Design review of a minibinder against a putative phage-associated protein from Bacillota

Target sequence: MYKAKEIARWFLIRNYAEEQQDSEIEEMTNLKIQKLLYYAQGVHLAIEDYPLFSDNIVAWKHGPVVVDVYYEYKENGGNGIKYIPEPYDEGIYKKLVEDKENIDMLEFVYKEFGQYTAWKLRNMTHNEKPWKETEQGQIINNELIKEFFRNEIVEV

Starting binder sequence: MSKEEYEGLSLKEAVKAMDEDAAHWDEQLERERQAEEGGDPRLQRRRRRYRRLAEGSPRKVKHRR

Co-folded model of the target and the binder:
Amino acid sequence: MYKAKEIARWFLIRNYAEEQQDSEIEEMTNLKIQKLLYYAQGVHLAIEDYPLFSDNIVAWKHGPVVVDVYYEYKENGGNGIKYIPEPYDEGIYKKLVEDKENIDMLEFVYKEFGQYTAWKLRNMTHNEKPWKETEQGQIINNELIKEFFRNEIVEV
Amino acid sequence: MSKEEYEGLSLKEAVKAMDEDAAHWDEQLERERQAEEGGDPRLQRRRRRYRRLAEGSPRKVKHRR
């Protein structure tokens, strides 16, 4: 089981790789990372029946948020995150690469949901039961996320 | 505010902090809304790239959107 910061870092690195291949790909943002984390957790819960990461997802005004990751990138505000390689990135990559099924699932999430702006993803989450049925500021129940994704989002 | 400070908050305090932090996203959200609703050609090209990348995926989303 991962920490959400590790998965967030993977999305940042993965998007940076696409930026290097296509100048039309925008920098990753804090808000977009939050939505990709939510969809990654939901897909993993639906397929594997247990969480990808141990962190709670909380219902915020603009959709599901992992608070620890929000504060990691808070200084960027609504702007793109400049990727700067860190020594610990290598450890994250090794851990994830050796987990073949999770890396395939993360690629699926990035490719399938990364096509949308954070605005679009946020609107999608506002129309989904997990966020809608959770009081603002409260933890979104992983069982609610799992059942919703199994029924509405992912073919399992 | 740090993660530790957030975790020490009551629900009411957490909602207030959440609302203040979420205001940072208003400009991003408006810019992205304009791009989506205005049919920005760059967004459309980016979306096509993602879709091509996804075509090799063994997993599929349900068609409910």

The site was extended. The 65-residue binder set its first helix near target D68, its second across target W60, Y70 and W119, and its third beside an acidic stretch from target E18 to E26. Its tail ran past target F108 and paired with the backbone of target I153 and E155.

All structures and outcomes here were computed, and remain plausible predictions that no experiment has checked. Each trial mutated the best design so far, called the parent.

Trial 1 made R46→A and R47→S in the third helix, where R46 formed a salt bridge with target E26 and R47 hydrogen-bonded to the backbone of target Q115. The change was predicted to hurt binding. The binder shifted, leaving A46 against target Y116 and S47 with only glancing contacts, while binder E36 lost target T117. The arginines probably helped position the helix, though their roles were not separated.

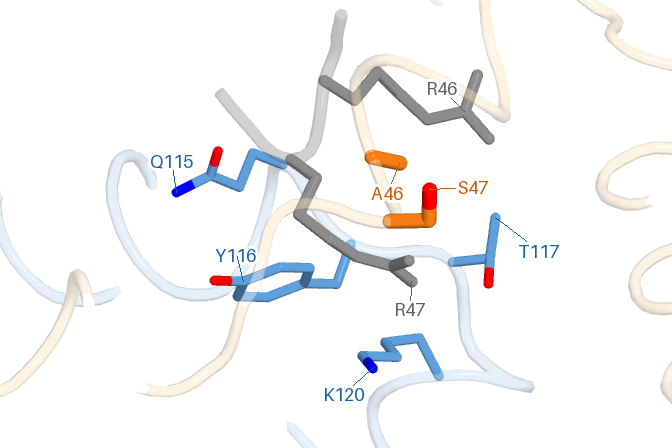
R46→A and R47→S near target Q115, Y116, T117 and K120, with the old binder overlaid on the new pose (old side chains gray, new orange, target blue). Here and below, any dashes link polar atoms that lie close in one sampled model; the description keeps to bonds found in a majority of the models.

Trial 2 made R59→I and K62→R in the tail. R59 lay against target I47 and F108, and K62 along target N151 to E155. The predicted interface was about as good as the parent's, and the parent was retained. I59 added target M105, and R62 added a hydrogen bond to the backbone of target V154, but these extra contacts brought no evident benefit.

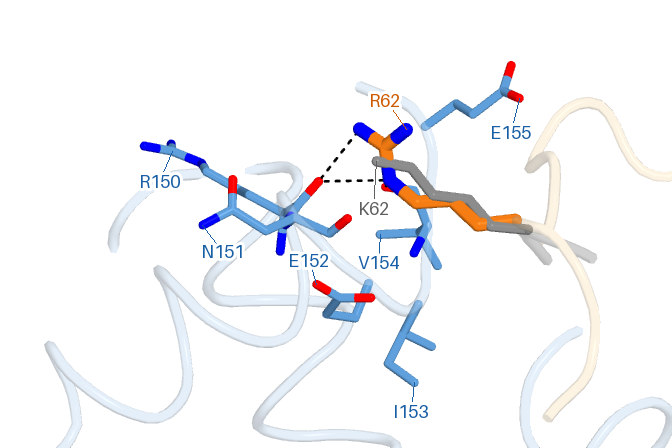
K62→R beside target R150 through E155.

Trial 3 made R49→K and R65→P. In the third helix, R49 formed salt bridges with target E18 and D22, while the terminal R65 touched target M124 and paired with target E128. With both mutations applied, binding was expected to go up, and this design became the parent. K49 kept both salt bridges, and P65 settled against target Y116, K120 and M124. The compact proline ring may have suited that surface better than a flexible arginine, but either mutation could have supplied the gain.

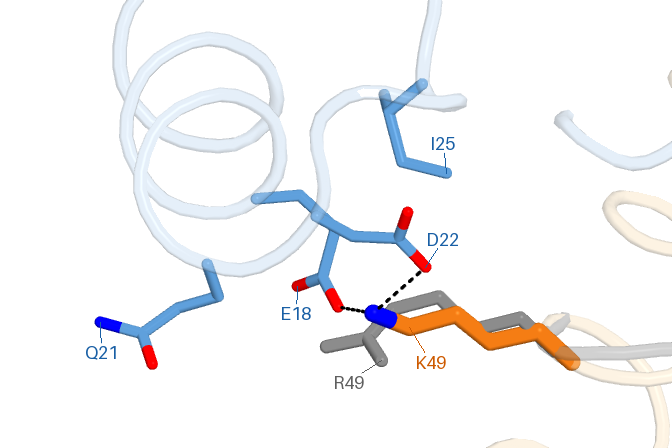
R49→K with target E18, Q21, D22 and I25.

Trial 4 made D19→G and R46→E. D19, in the second helix, only grazed target K61, whereas R46 paired with target E26. The change hurt predicted binding severely, and the variant could not be placed reliably on the target. A glutamate facing target E24 and E26 would probably be repelled, and glycine may also have destabilized the second helix.

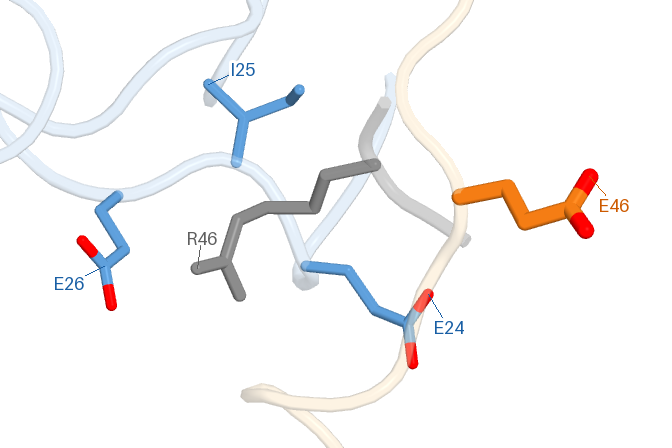
R46→E near target E24, I25 and E26, with the variant overlaid on the parent's pose.

Trial 5 made M1→Q and R51→S. The backbone of M1 hydrogen-bonded to target K74, and R51, in the third helix, to target Q115. The modelled interface was likely worse than the parent's. Q1 merely brushed target Y71 and K74, and S51 had no lasting contact. Serine was plausibly too short to reach target Q115, although the N-terminal mutation may have contributed.

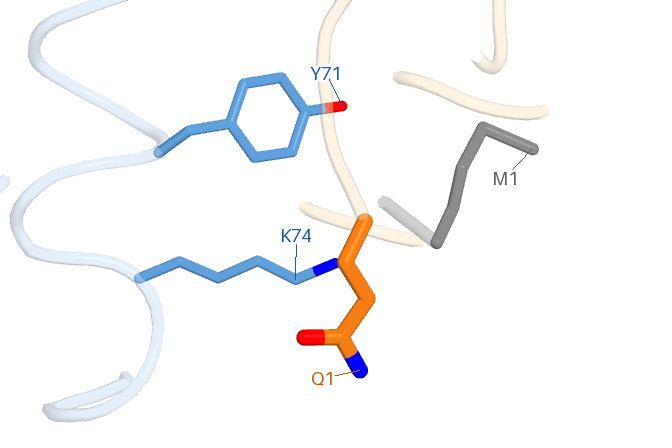
M1→Q near target Y71 and K74.

Trial 6 made M1→Y and H63→F, replacing the residue bonded to target K74 and a tail histidine that skimmed target E152. With these applied, predicted binding fell sharply. Y1 hardly engaged the target. F63 reached target F108, E112 and F113, but binder R59 lost target I47, and packing by binder K49 and R51 diminished. Fitting the new ring may have disturbed other contacts, though the size of the loss was not clearly explained.

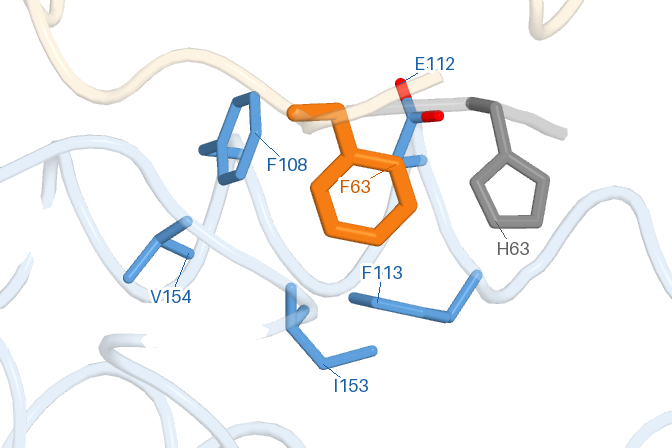
H63→F among target F108, E112, F113, I153 and V154, with the old binder overlaid on the new pose.

Trial 7 made R47→G and K49→Y in the third helix. R47 contacted target Q115 and Y116, and K49 paired with target E18 and D22. The change was predicted to hurt binding badly. Neither new residue held a stable contact, and the binder moved. Removing two positive charges near an acidic surface, while putting glycine into a helix, probably undermined this segment.

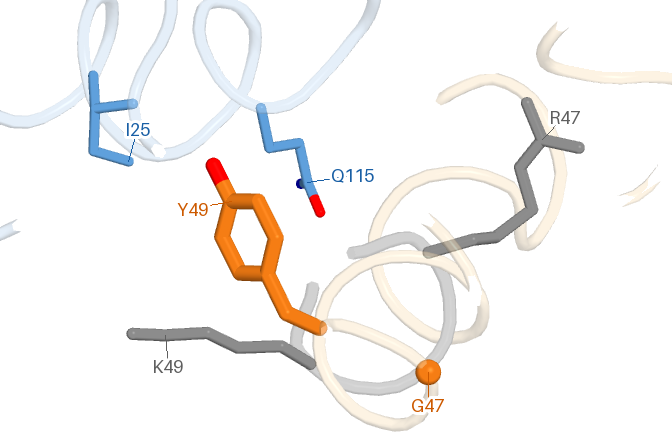
K49→Y and R47→G near target I25 and Q115, with the old binder overlaid on the new pose.

Trial 8 made A14→R and R59→F. A14, in the second helix, had no consistent partner, and R59 rested on target I47 and F108. The predicted interface was likely better than the parent's, and both mutations were carried forward. R14 hydrogen-bonded to the backbone of target G137, while F59 covered target I47, D104, M105 and F108. An aromatic ring plausibly suited this largely nonpolar patch. Isoleucine had also reached target M105 without a gain in trial 2, so the ring's shape, the new arginine or both may have mattered.

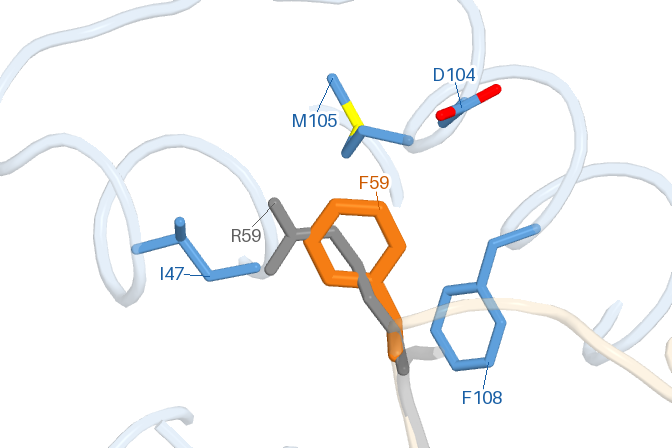
R59→F against target I47, D104, M105 and F108.

Trial 9 made M1→V and V61→A. M1 now leaned on target Y71, and V61, in the tail, on target F108, E112 and F113. With the pair applied, binding was expected to go down. V1 made a backbone hydrogen bond to target K74, but A61 retained only target E112. Lost packing against two aromatic rings was a likely cause, although it was not isolated.

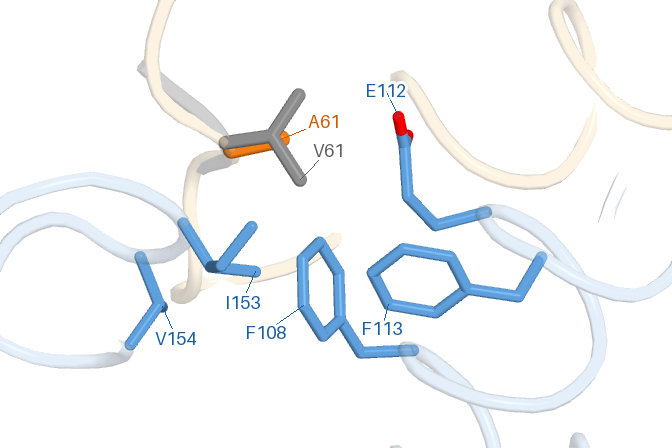
V61→A among target F108, E112, F113, I153 and V154.

Trial 10 made R14→L and S57→W. R14 bonded to the backbone of target G137, and S57, in the tail, touched target F108. The change did large harm to predicted binding. L14 lay against target V67 and Y71 instead, W57 spread over target D104, M105 and F108, and the first helix rearranged its contacts. Leucine could not replace the arginine's hydrogen bond, and tryptophan may have competed with binder F59 for the same patch.

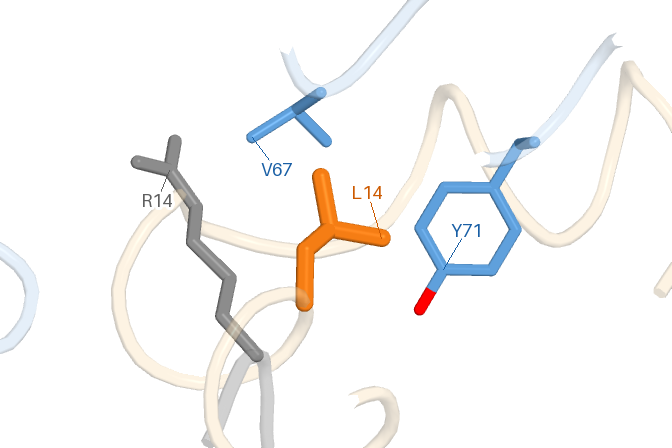
R14→L near target V67 and Y71, with the old binder overlaid on the new pose.

Trial 11 made K3→H and R45→Q. Binder K3, in the first helix, contacted target D55 and D68 but sat near the target's own K3, while R45 paired with target E24. The modelled interface was likely equal to the parent's, so the parent stayed. H3 hydrogen-bonded to target D68 and touched target V67 and Y71. Q45 disengaged, but binder R42 took over the salt bridge to target E24, perhaps compensating.

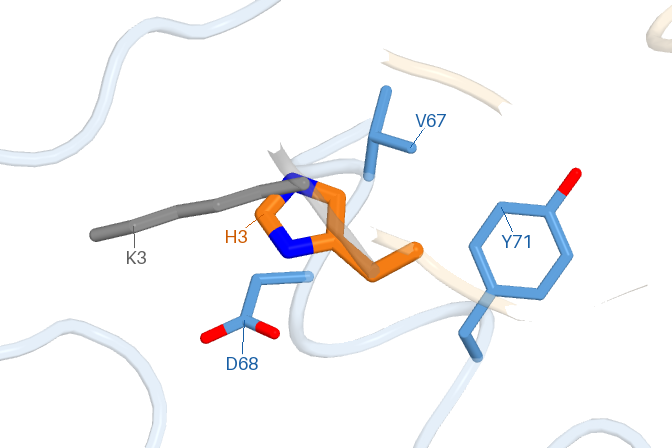
K3→H near target V67, D68 and Y71, with the old binder overlaid on the new pose.

Trial 12 made L11→I and L53→I, in the second and third helices. L11 touched target G137 and Q138, and L53 touched target K111. With both applied, predicted binding stayed flat, and neither was kept. I11 still met target Q138 and I53 still met target K111, suggesting that these positions tolerated a differently branched side chain of the same size.

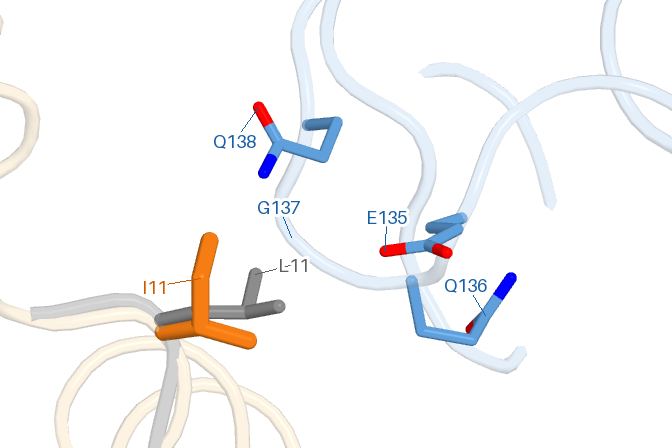
L11→I beside target E135, Q136, G137 and Q138.

Trial 13 made S57→M and P58→N in the tail, where S57 met target F108 and P58 scarcely reached target D104. The change was predicted to be neutral and was not adopted. M57 extended over target E107, F108 and K111, while N58 found no regular partner. The wider contact may have been too exposed to help, or offset by losing proline's rigidity.

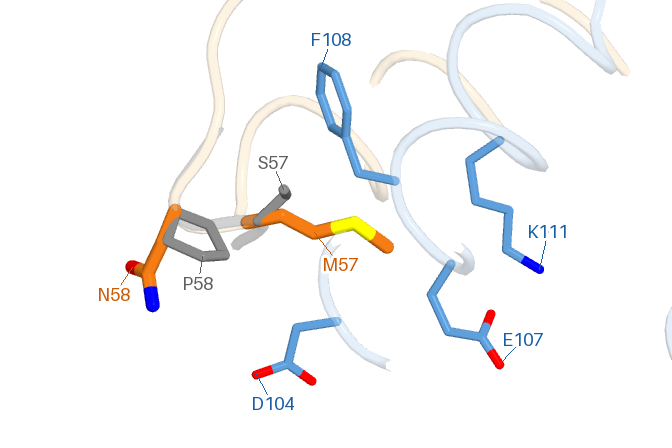
S57→M and P58→N near target D104, E107, F108 and K111.

Trial 14 made E36→N and Y50→I. E36, in the second helix, hydrogen-bonded to target T117, and Y50, in the third, nestled among target I25, Y110, K111, G114 and Q115. The predicted interface was far worse than the parent's. N36 touched only target W119, I50 no longer reached target Y110, and binder E32 and E37 lost packing on target T117 and W119, respectively. The shorter side chains probably loosened the middle of the interface, in unknown shares.

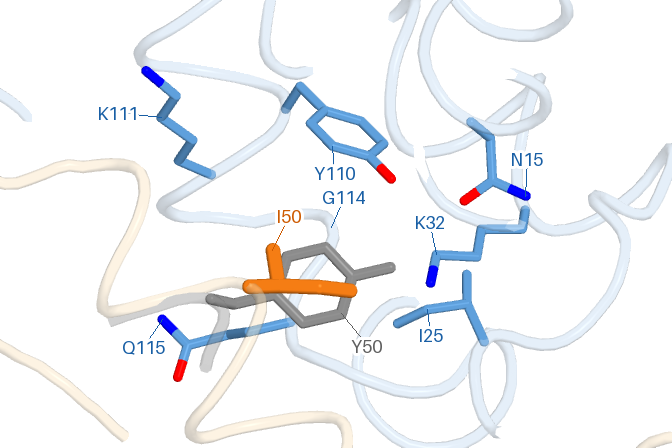
Y50→I with surrounding target residues including I25, Y110, K111, G114 and Q115.

Trial 15 made E7→S and D21→S, in the first and second helices. E7 hydrogen-bonded to target N56, and D21 bonded to target Y70 and Y71 and paired with target K74. With both applied, binding was expected to stay level, and the parent remained. S7 only grazed target D68, and S21 kept packing against target W60 and Y70. Binder E20 picked up the salt bridge to target K74, which may have cushioned the losses.

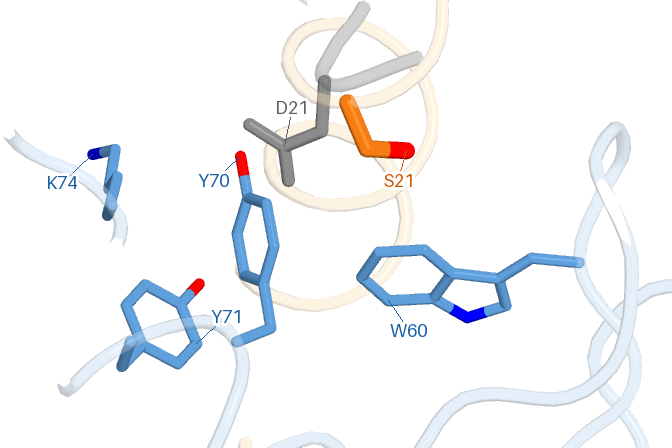
D21→S with target W60, Y70, Y71 and K74.

Trial 16 made A54→T and R64→A. A54, in the third helix, sat at the fringe of target K111 and E112, and R64, in the tail, formed a salt bridge with target E112. The change was predicted to hurt binding. T54 met target F108 and K111, while A64 had no persistent contact. The lost salt bridge, or threonine's poorer fit to a helix, may have outweighed the added packing.

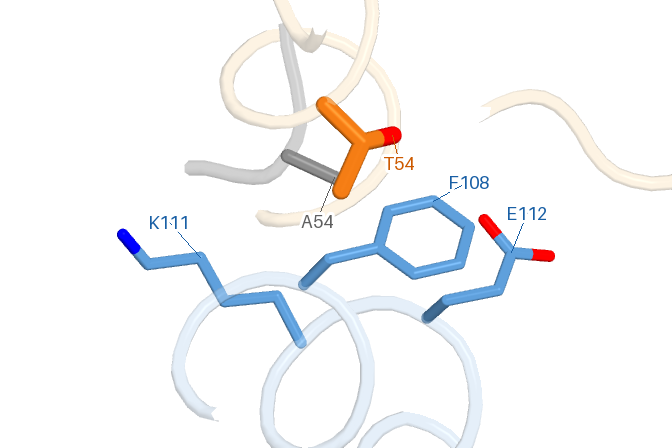
A54→T near target F108, K111 and E112.

The best design was the one from trial 8, carrying A14→R, R49→K, R59→F and R65→P. It was predicted to bind far better than the start, and its interface was modelled with confidence.

Final binder sequence: MSKEEYEGLSLKERVKAMDEDAAHWDEQLERERQAEEGGDPRLQRRRRKYRRLAEGSPFKVKHRP

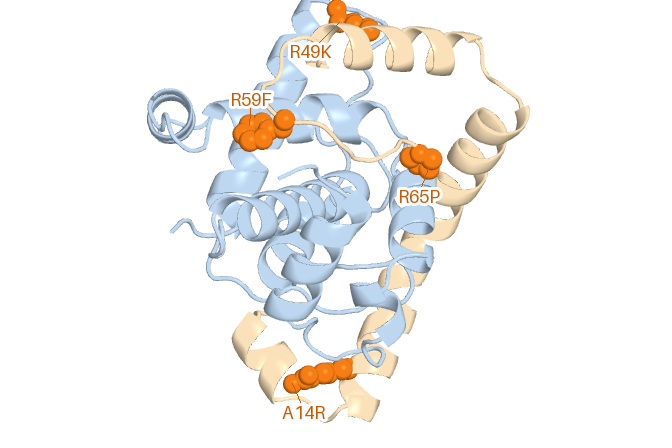
The final complex, with the target pale blue, the binder pale orange and side chains that differ from the start as orange spheres.

Overall, the predictions favored a positively charged third helix, with binder R46 and K49 facing the target's acidic stretch and binder R47 and R51 reaching target Q115. In the middle, they favored keeping binder E36 as a hydrogen-bond partner for target T117 and a large aromatic at binder position 50. In the tail, they favored nonpolar F59 and V61 around target F108, P65 near target Y116, and a positive R64 beside target E112. A long hydrogen-bond donor at binder position 14 appeared to suit the backbone of target G137. Because all mutations came in pairs, each preference was an inference. Binder W25, Q28 and L29 also made broad contacts around target L31 but were never varied.

The substitutions tried at binder positions 3, 7, 11, 21, 45, 53, 58 and 62 were tolerated without predicted gain. The predictions disfavored designs that removed or reversed the charges at binder positions 46, 47 and 49, put glycine in a helix, or shortened well-seated side chains. They also disfavored those with bulky aromatics at positions 57 or 63, despite the added contacts, and every pair that replaced binder M1.